# A minibinder against a Sphingomonas DUF3088 domain-containing protein

Target sequence: MMRDRLFLLDPTFADPALPGRSFYCRDCVTIDGLLALFPQAAAGLDVIRVPYPRPRAAVVQAAGIANQNLPLLVFAQGADPTLADGRHGESWFAADLKTILRALHHRHGFPEAHP

Starting binder sequence: MSEDERMEAELEALLEQMLEDEKNGKPFDKALARALLEEVEELAKKNGMSKTLRKLERILKKLLAA

The two are predicted to dock like this:
Amino acid sequence: MMRDRLFLLDPTFADPALPGRSFYCRDCVTIDGLLALFPQAAAGLDVIRVPYPRPRAAVVQAAGIANQNLPLLVFAQGADPTLADGRHGESWFAADLKTILRALHHRHGFPEAHP
Amino acid sequence: MSEDERMEAELEALLEQMLEDEKNGKPFDKALARALLEEVEELAKKNGMSKTLRKLERILKKLLAA
């Protein structure tokens, strides 16, 4: 059975518009924190690292050309659309950080994000 | 540049990269080619068939027919 795919930017990356500097993605780091703290829950995810520059071929294939922002959680086939905020073909996904965190809790048993 | 124009340019860049990879020995990625054609057709339905989208559609259909 296919696992949910969690697309995250590489942990550090350059931005050609801001040369000579190294960055991290704030939203991705939030999720990386969860992966590090809850490895049993994290084991249910297929974590895919993506280089910063667009276009992001793997993301386009999974969620469409219009949905390349990361982090992105793409649900395995037959997923519950009430935990999603987007769809591409037959695949449902969570793209907003709050939606991703809610889906991680309900689908993978991570603790709930404090309100 | 509008978001739609950016998406068309990105689709073009993906096709160009796929063709360059094939020229350099990578196997034809049929799944990616089909995904790109679907995106081209989706944008064409939304915005009409631009010069860029027509070019991309023609190339992708030829690749998928071979």

Every structure and binding outcome here is computed, and none has been measured in an experiment.

## The first helix and the target's Arg54–Gln68 stretch

The first step puts arginine in place of Met7, in the binder's first helix. The variant behaves in the prediction as a severely compromised binder. Met7 rests against the target's loop residues Ile65 and Ala66. With arginine, the binder adopts a different pose, and the new side chain lies against the target's Arg54, one positive charge beside another. A nonpolar patch probably suits methionine much better than it suits a charged group. Met7 stays.

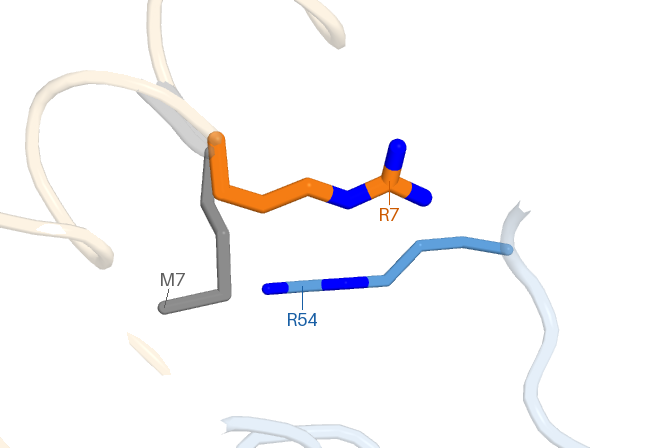
Arginine in place of Met7 near the target's Arg54, with the old binder laid onto the new pose, the old side chain in gray, the new one in orange and target residues in blue. In every panel, a dashed line is a polar contact in that particular model; a bond that most other predictions lack is treated as absent in the text.

Next comes aspartate in place of Glu10, about a turn along the same helix. The takeaway is that predicted binding holds steady. Glu10 touches the target's Pro55 and hydrogen-bonds to Gln68. The shorter aspartate does both, and also meets Ile65 and Arg54, forming a salt bridge with the latter. The binder's Arg6 comes against Arg54 too. These additions bring no clear benefit, perhaps because salt bridges at a protein surface compete with water. The starting binder remains the best design so far.

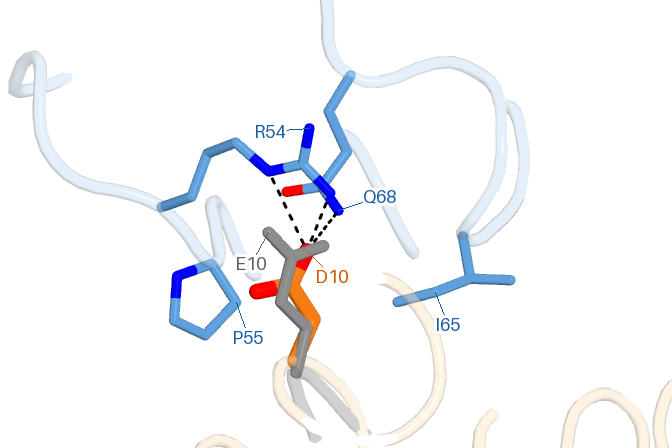
Aspartate in place of Glu10, with the target's Arg54, Pro55, Ile65 and Gln68.

## Both helices around the target's Val60 and Ile65

In the binder's second helix, a step tries asparagine in place of Glu39. Against the target, this variant is predicted to perform on par with the best design so far. Glu39 lies along the target's Gly64 and Ile65, with hydrogen bonds to the Ile65 backbone and to His88 on a strand. Asparagine keeps the loop contacts and the backbone bond, but gives up the charge and the bond to His88. Neither seems essential at this position. The replacement is not carried forward.

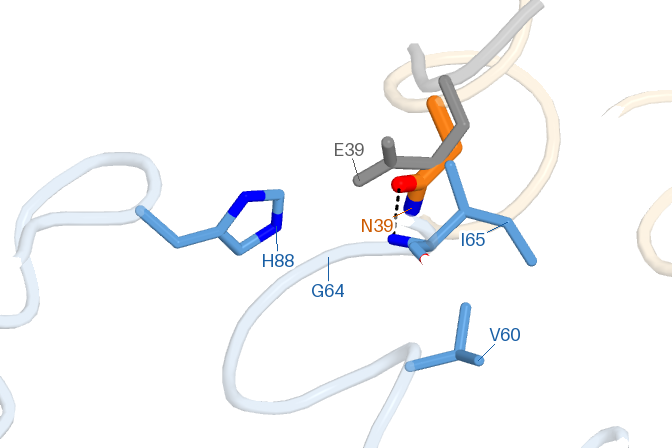
Asparagine in place of Glu39, with the target's Val60, Gly64, Ile65 and His88.

Back on the first helix, with lysine in place of Leu14, modelled engagement of the target wanes sharply. Leu14 nestles against a nonpolar patch formed by the target's Pro55 and the helical residues Ala57 and Val60. The lysine variant cannot be placed reliably on the target, so there are no new contacts to interpret. Lysine's charged tip needs water or a polar partner, and these side chains probably offer it little. Leu14 is kept.

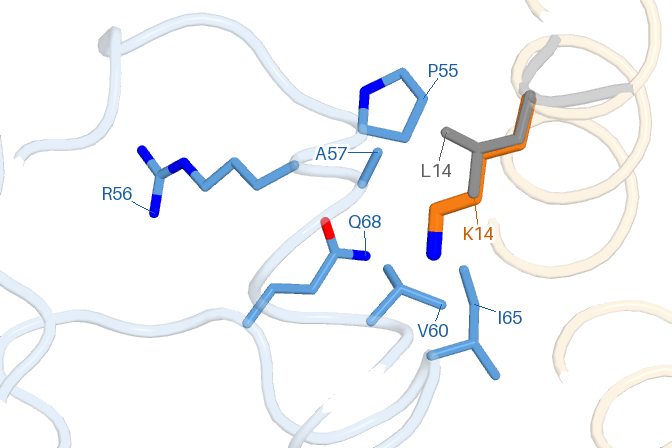
Lysine in place of Leu14, with the variant laid onto the earlier design's pose beside the target's Pro55, Ala57, Val60 and Ile65.

Phenylalanine in place of Leu36, on the second helix, looks like a major downgrade in silico. Leu36 only grazes the target's Val60, whereas the aromatic ring makes fuller contact with it. More nonpolar contact often helps, so the contacts do not explain this result. The ring may disturb the way the binder's own helices fit together. The design retains Leu36.

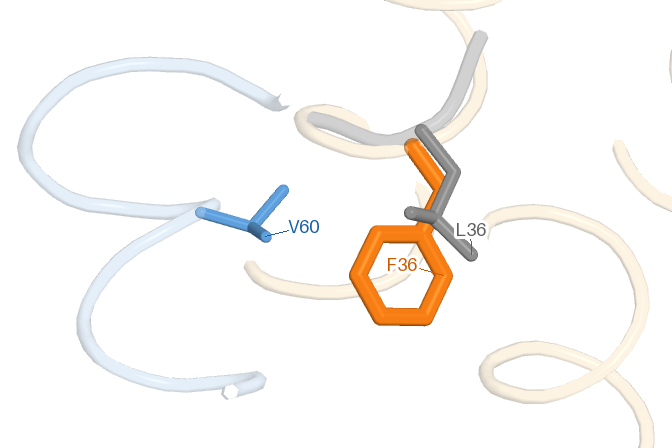
Phenylalanine in place of Leu36, with the target's Val60.

Phenylalanine in place of Glu39, compared with the best design so far, is predicted to reduce affinity for the target greatly. Glutamate bonds to the target's Ile65 backbone and His88, while the phenylalanine variant settles into no dependable binding arrangement. Its ring is bulky and cannot make those hydrogen bonds. Since asparagine is tolerated here, the likely trouble is the added bulk or the missing polar group, more than the loss of charge. The replacement is dropped.

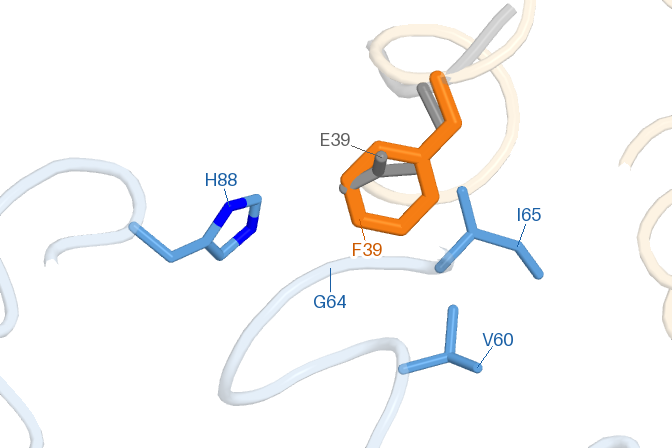
Phenylalanine in place of Glu39, with the target's Val60, Gly64, Ile65 and His88.

The variant with aspartate in place of Glu39 behaves as an improved binder in the prediction. Aspartate still lies along the target's Gly64 and Ile65 and bonds to the Ile65 backbone, though it loses glutamate's bond to His88. Asparagine makes the same contacts without any gain, so contacts alone cannot account for the difference. The site may prefer a side chain that is both short and negatively charged, a combination that neither glutamate nor asparagine supplies. Asp39 is carried forward, and this variant becomes the best design so far.

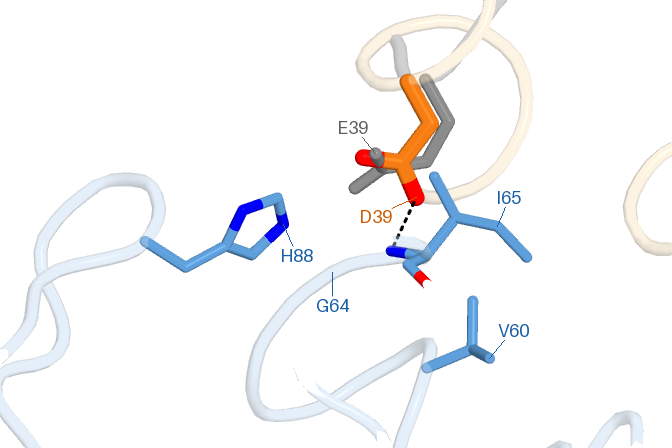
Aspartate in place of Glu39, with the target's Val60, Gly64, Ile65 and His88.

## The first helix at the target's Pro55

Aspartate in place of Glu10 is tried again, now alongside Asp39. Here the takeaway is that computed binding stays about level. As before, aspartate preserves the contact with the target's Pro55 and the hydrogen bond to Gln68, touches Ile65 and forms a salt bridge with Arg54. The binder's Arg6 again meets Arg54, and this time its Glu3 also pairs with that arginine. In both backgrounds, then, extra charge pairing with Arg54 brings no clear predicted gain. Glu10 stays.

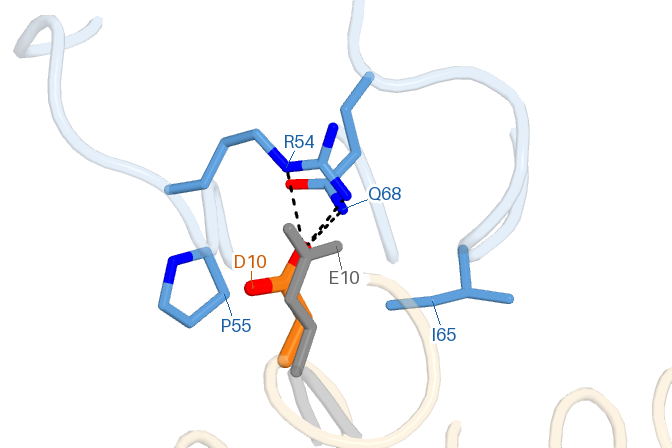
Aspartate in place of Glu10 in the Asp39 design, with the target's Arg54, Pro55, Ile65 and Gln68.

With glutamine in place of Leu14, the binder is expected to perform far worse against the target than the best design so far. Leucine covers the target's Pro55, Ala57 and Val60, but the glutamine variant yields no trustworthy model of the complex. Glutamine is neutral and fairly close to leucine in size, so lysine's result is unlikely to be a matter of charge alone. The patch appears to call for a hydrophobic partner, and Leu14 is retained.

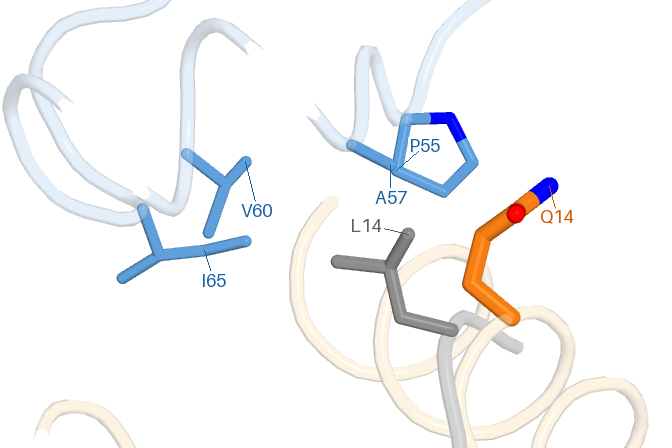
Glutamine in place of Leu14, with the variant laid onto the earlier design's pose beside the target's Pro55, Ala57, Val60 and Ile65.

## The second helix at the target's Gln61

With serine in place of Ala35, predicted engagement of the target intensifies. Alanine simply touches the target's Gln61. Serine keeps that contact and adds hydrogen bonds to the backbone of Val60 and Gln61 and to His88. The binder's Ala31 and Leu32 also come into contact with Gln61. A hydroxyl takes little extra room and can both donate and accept hydrogen bonds, which plausibly lets it link these polar groups while the two helices sit close together. Ser35 joins Asp39 in the best design so far.

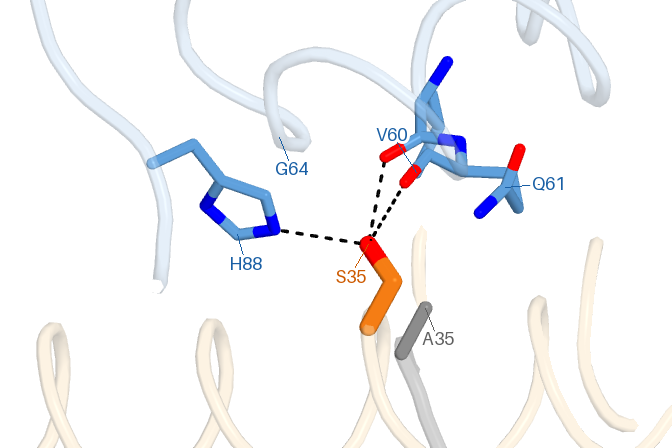
Serine in place of Ala35, with the target's Val60, Gln61, Gly64 and His88.

Checked in silico, tryptophan in place of Leu32 looks like a steep downgrade. Leu32, a turn before Ser35 in the second helix, leans on the target's Gln61. With tryptophan, the prediction finds no convincing way to seat the binder. The large double ring may be more than the space beside the target's helix can hold. Leu32 stays.

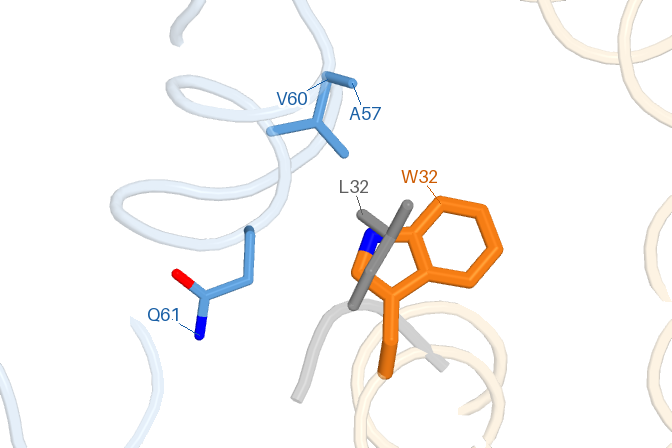
Tryptophan in place of Leu32, with the target's Ala57, Val60 and Gln61.

Relative to the best design so far, glutamine in place of Ser35 is predicted to weaken affinity substantially. Serine's bonds to the target's Val60 and Gln61 backbone and to His88 all disappear. The binder takes up another pose, in which glutamine touches and hydrogen-bonds to the target's Arg54. Although glutamine is polar, it is probably too long for a spot that accommodates alanine and serine. Ser35 is kept.

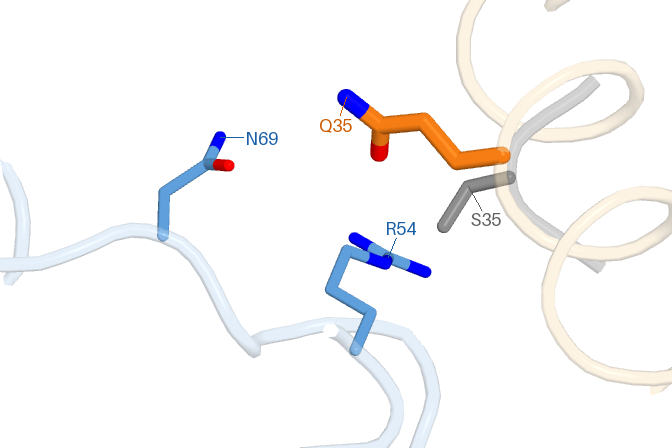
Glutamine in place of Ser35, with the old binder laid onto the new pose near the target's Arg54 and Asn69.

## Both helices along the target's Pro55–Ile65 face

The variant with arginine in place of Leu14 behaves as a badly compromised binder in the modelling. Where leucine fits against the target's Pro55, Ala57 and Val60, arginine leaves the binder's position uncertain. Lysine, glutamine and arginine all have nonpolar stems that end in polar groups, and none can stand in for leucine. Together they suggest that hydrophobic contact at this position anchors the interface. The replacement is discarded.

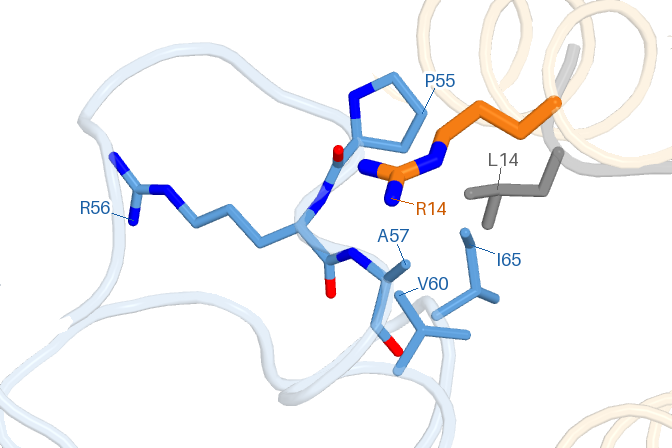
Arginine in place of Leu14, with the variant laid onto the earlier design's pose beside the target's Pro55, Arg56, Ala57 and Val60.

For asparagine in place of Ser35, the takeaway is that predicted binding deteriorates markedly. Asparagine still touches the target's Gln61 and bonds to its backbone, but it loses serine's bonds to Val60 and His88. The change also reaches its neighbors. The binder's Ala31 parts from Gln61, and its Glu38 loses both a contact with the target's His88 and a hydrogen bond to the Gly89 backbone. Even this shorter amide seems big enough to push the second helix out of position. Ser35 remains.

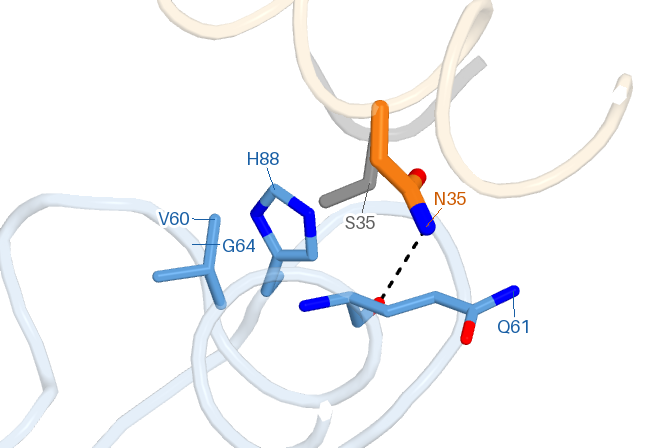
Asparagine in place of Ser35, with the target's Val60, Gln61, Gly64 and His88.

Against the target, the variant with arginine in place of Leu11 is predicted to perform much worse than the best design so far. Leu11, in the first helix, sits against the target's Ile65. Arginine touches the same residue, so the contacts do not show why the drop is so large. One possibility is that leucine fits the branched, nonpolar isoleucine more snugly, while arginine brings in a charge with no partner. Leu11 is retained.

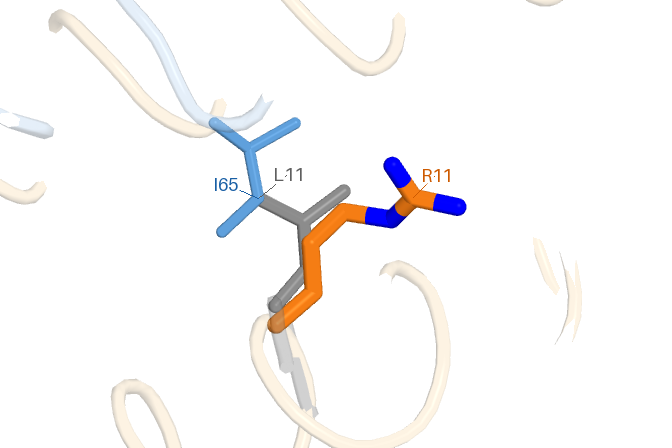
Arginine in place of Leu11, with the target's Ile65.

With phenylalanine in place of Leu32, modelled engagement of the target persists essentially unchanged. The ring keeps leucine's contact with the target's Gln61 and extends to Ala57. Meanwhile the binder's Ala31 loses touch with Gln61, and Ser35 gives up its bond to the Val60 backbone. The gain and the losses may roughly cancel. This position seems to have room for a single ring, though not for tryptophan's double one. The design keeps Leu32.

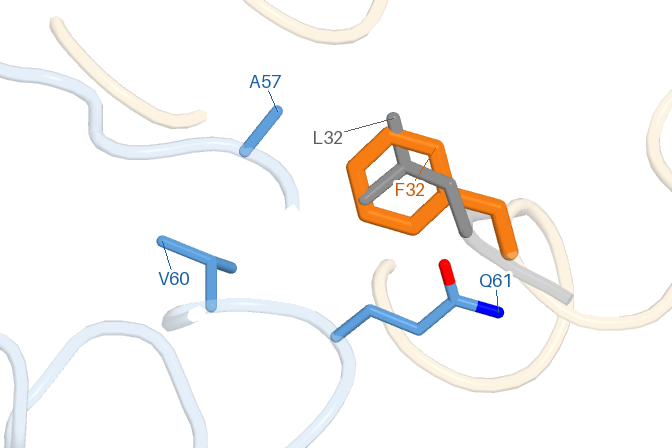
Phenylalanine in place of Leu32, with the target's Ala57, Val60 and Gln61.

A computed check of histidine in place of Ser35 points to a large downgrade. Histidine touches the target's Gln61 but makes none of serine's hydrogen bonds. As with asparagine, the binder's Ala31 leaves Gln61, and its Glu38 loses its hold on the target's His88 and Gly89. A contact between the binder's Ala13 and the target's Pro55 appears, evidently without making up the difference. Glutamine, asparagine and histidine can all form hydrogen bonds, so their shared drawback here is probably size. Ser35 stays.

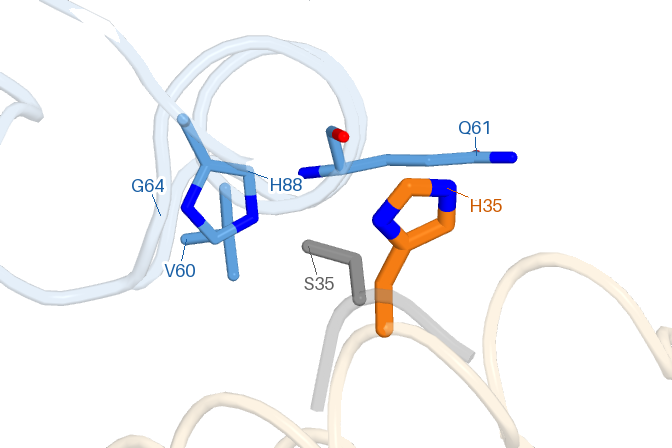
Histidine in place of Ser35, with the target's Val60, Gln61, Gly64 and His88.

## The whole interface

The best design overall carries serine in place of Ala35 and aspartate in place of Glu39. It is predicted to bind far better than the starting binder, and its interface is modelled with confidence.

Final binder sequence: MSEDERMEAELEALLEQMLEDEKNGKPFDKALARSLLEDVEELAKKNGMSKTLRKLERILKKLLAA

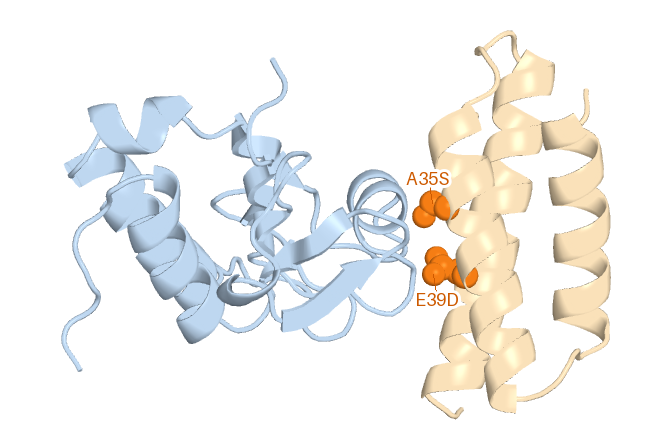
The final complex, with the target in pale blue, the binder in pale orange and the side chains that differ from the start as orange spheres.

## What the target wants from a binder

On the binder's first helix, the predictions favor hydrophobic side chains: Met7 and Leu11 against the target's Ile65, and Leu14 against its Pro55, Ala57 and Val60. Every charged or polar replacement tried at these positions carries a heavy predicted cost. Position 10 accepts either glutamate or aspartate as a partner for the target's Gln68, and added salt bridges to Arg54 offer no clear advantage.

On the second helix, the predictions favor short polar side chains that reach the target's backbone. Serine does best at position 35, bonding to Val60, Gln61 and His88. Aspartate does best at position 39, bonding to Ile65, with glutamate and asparagine tolerated. Around them, the binder's Ala31 and Leu32 rest against the target's Gln61, and its Glu38 engages His88 and Gly89.

The main thing to avoid on this helix appears to be bulk. The predictions disfavor glutamine, asparagine and histidine at position 35, phenylalanine at 36 or 39, and tryptophan at 32, where leucine and phenylalanine serve about equally well.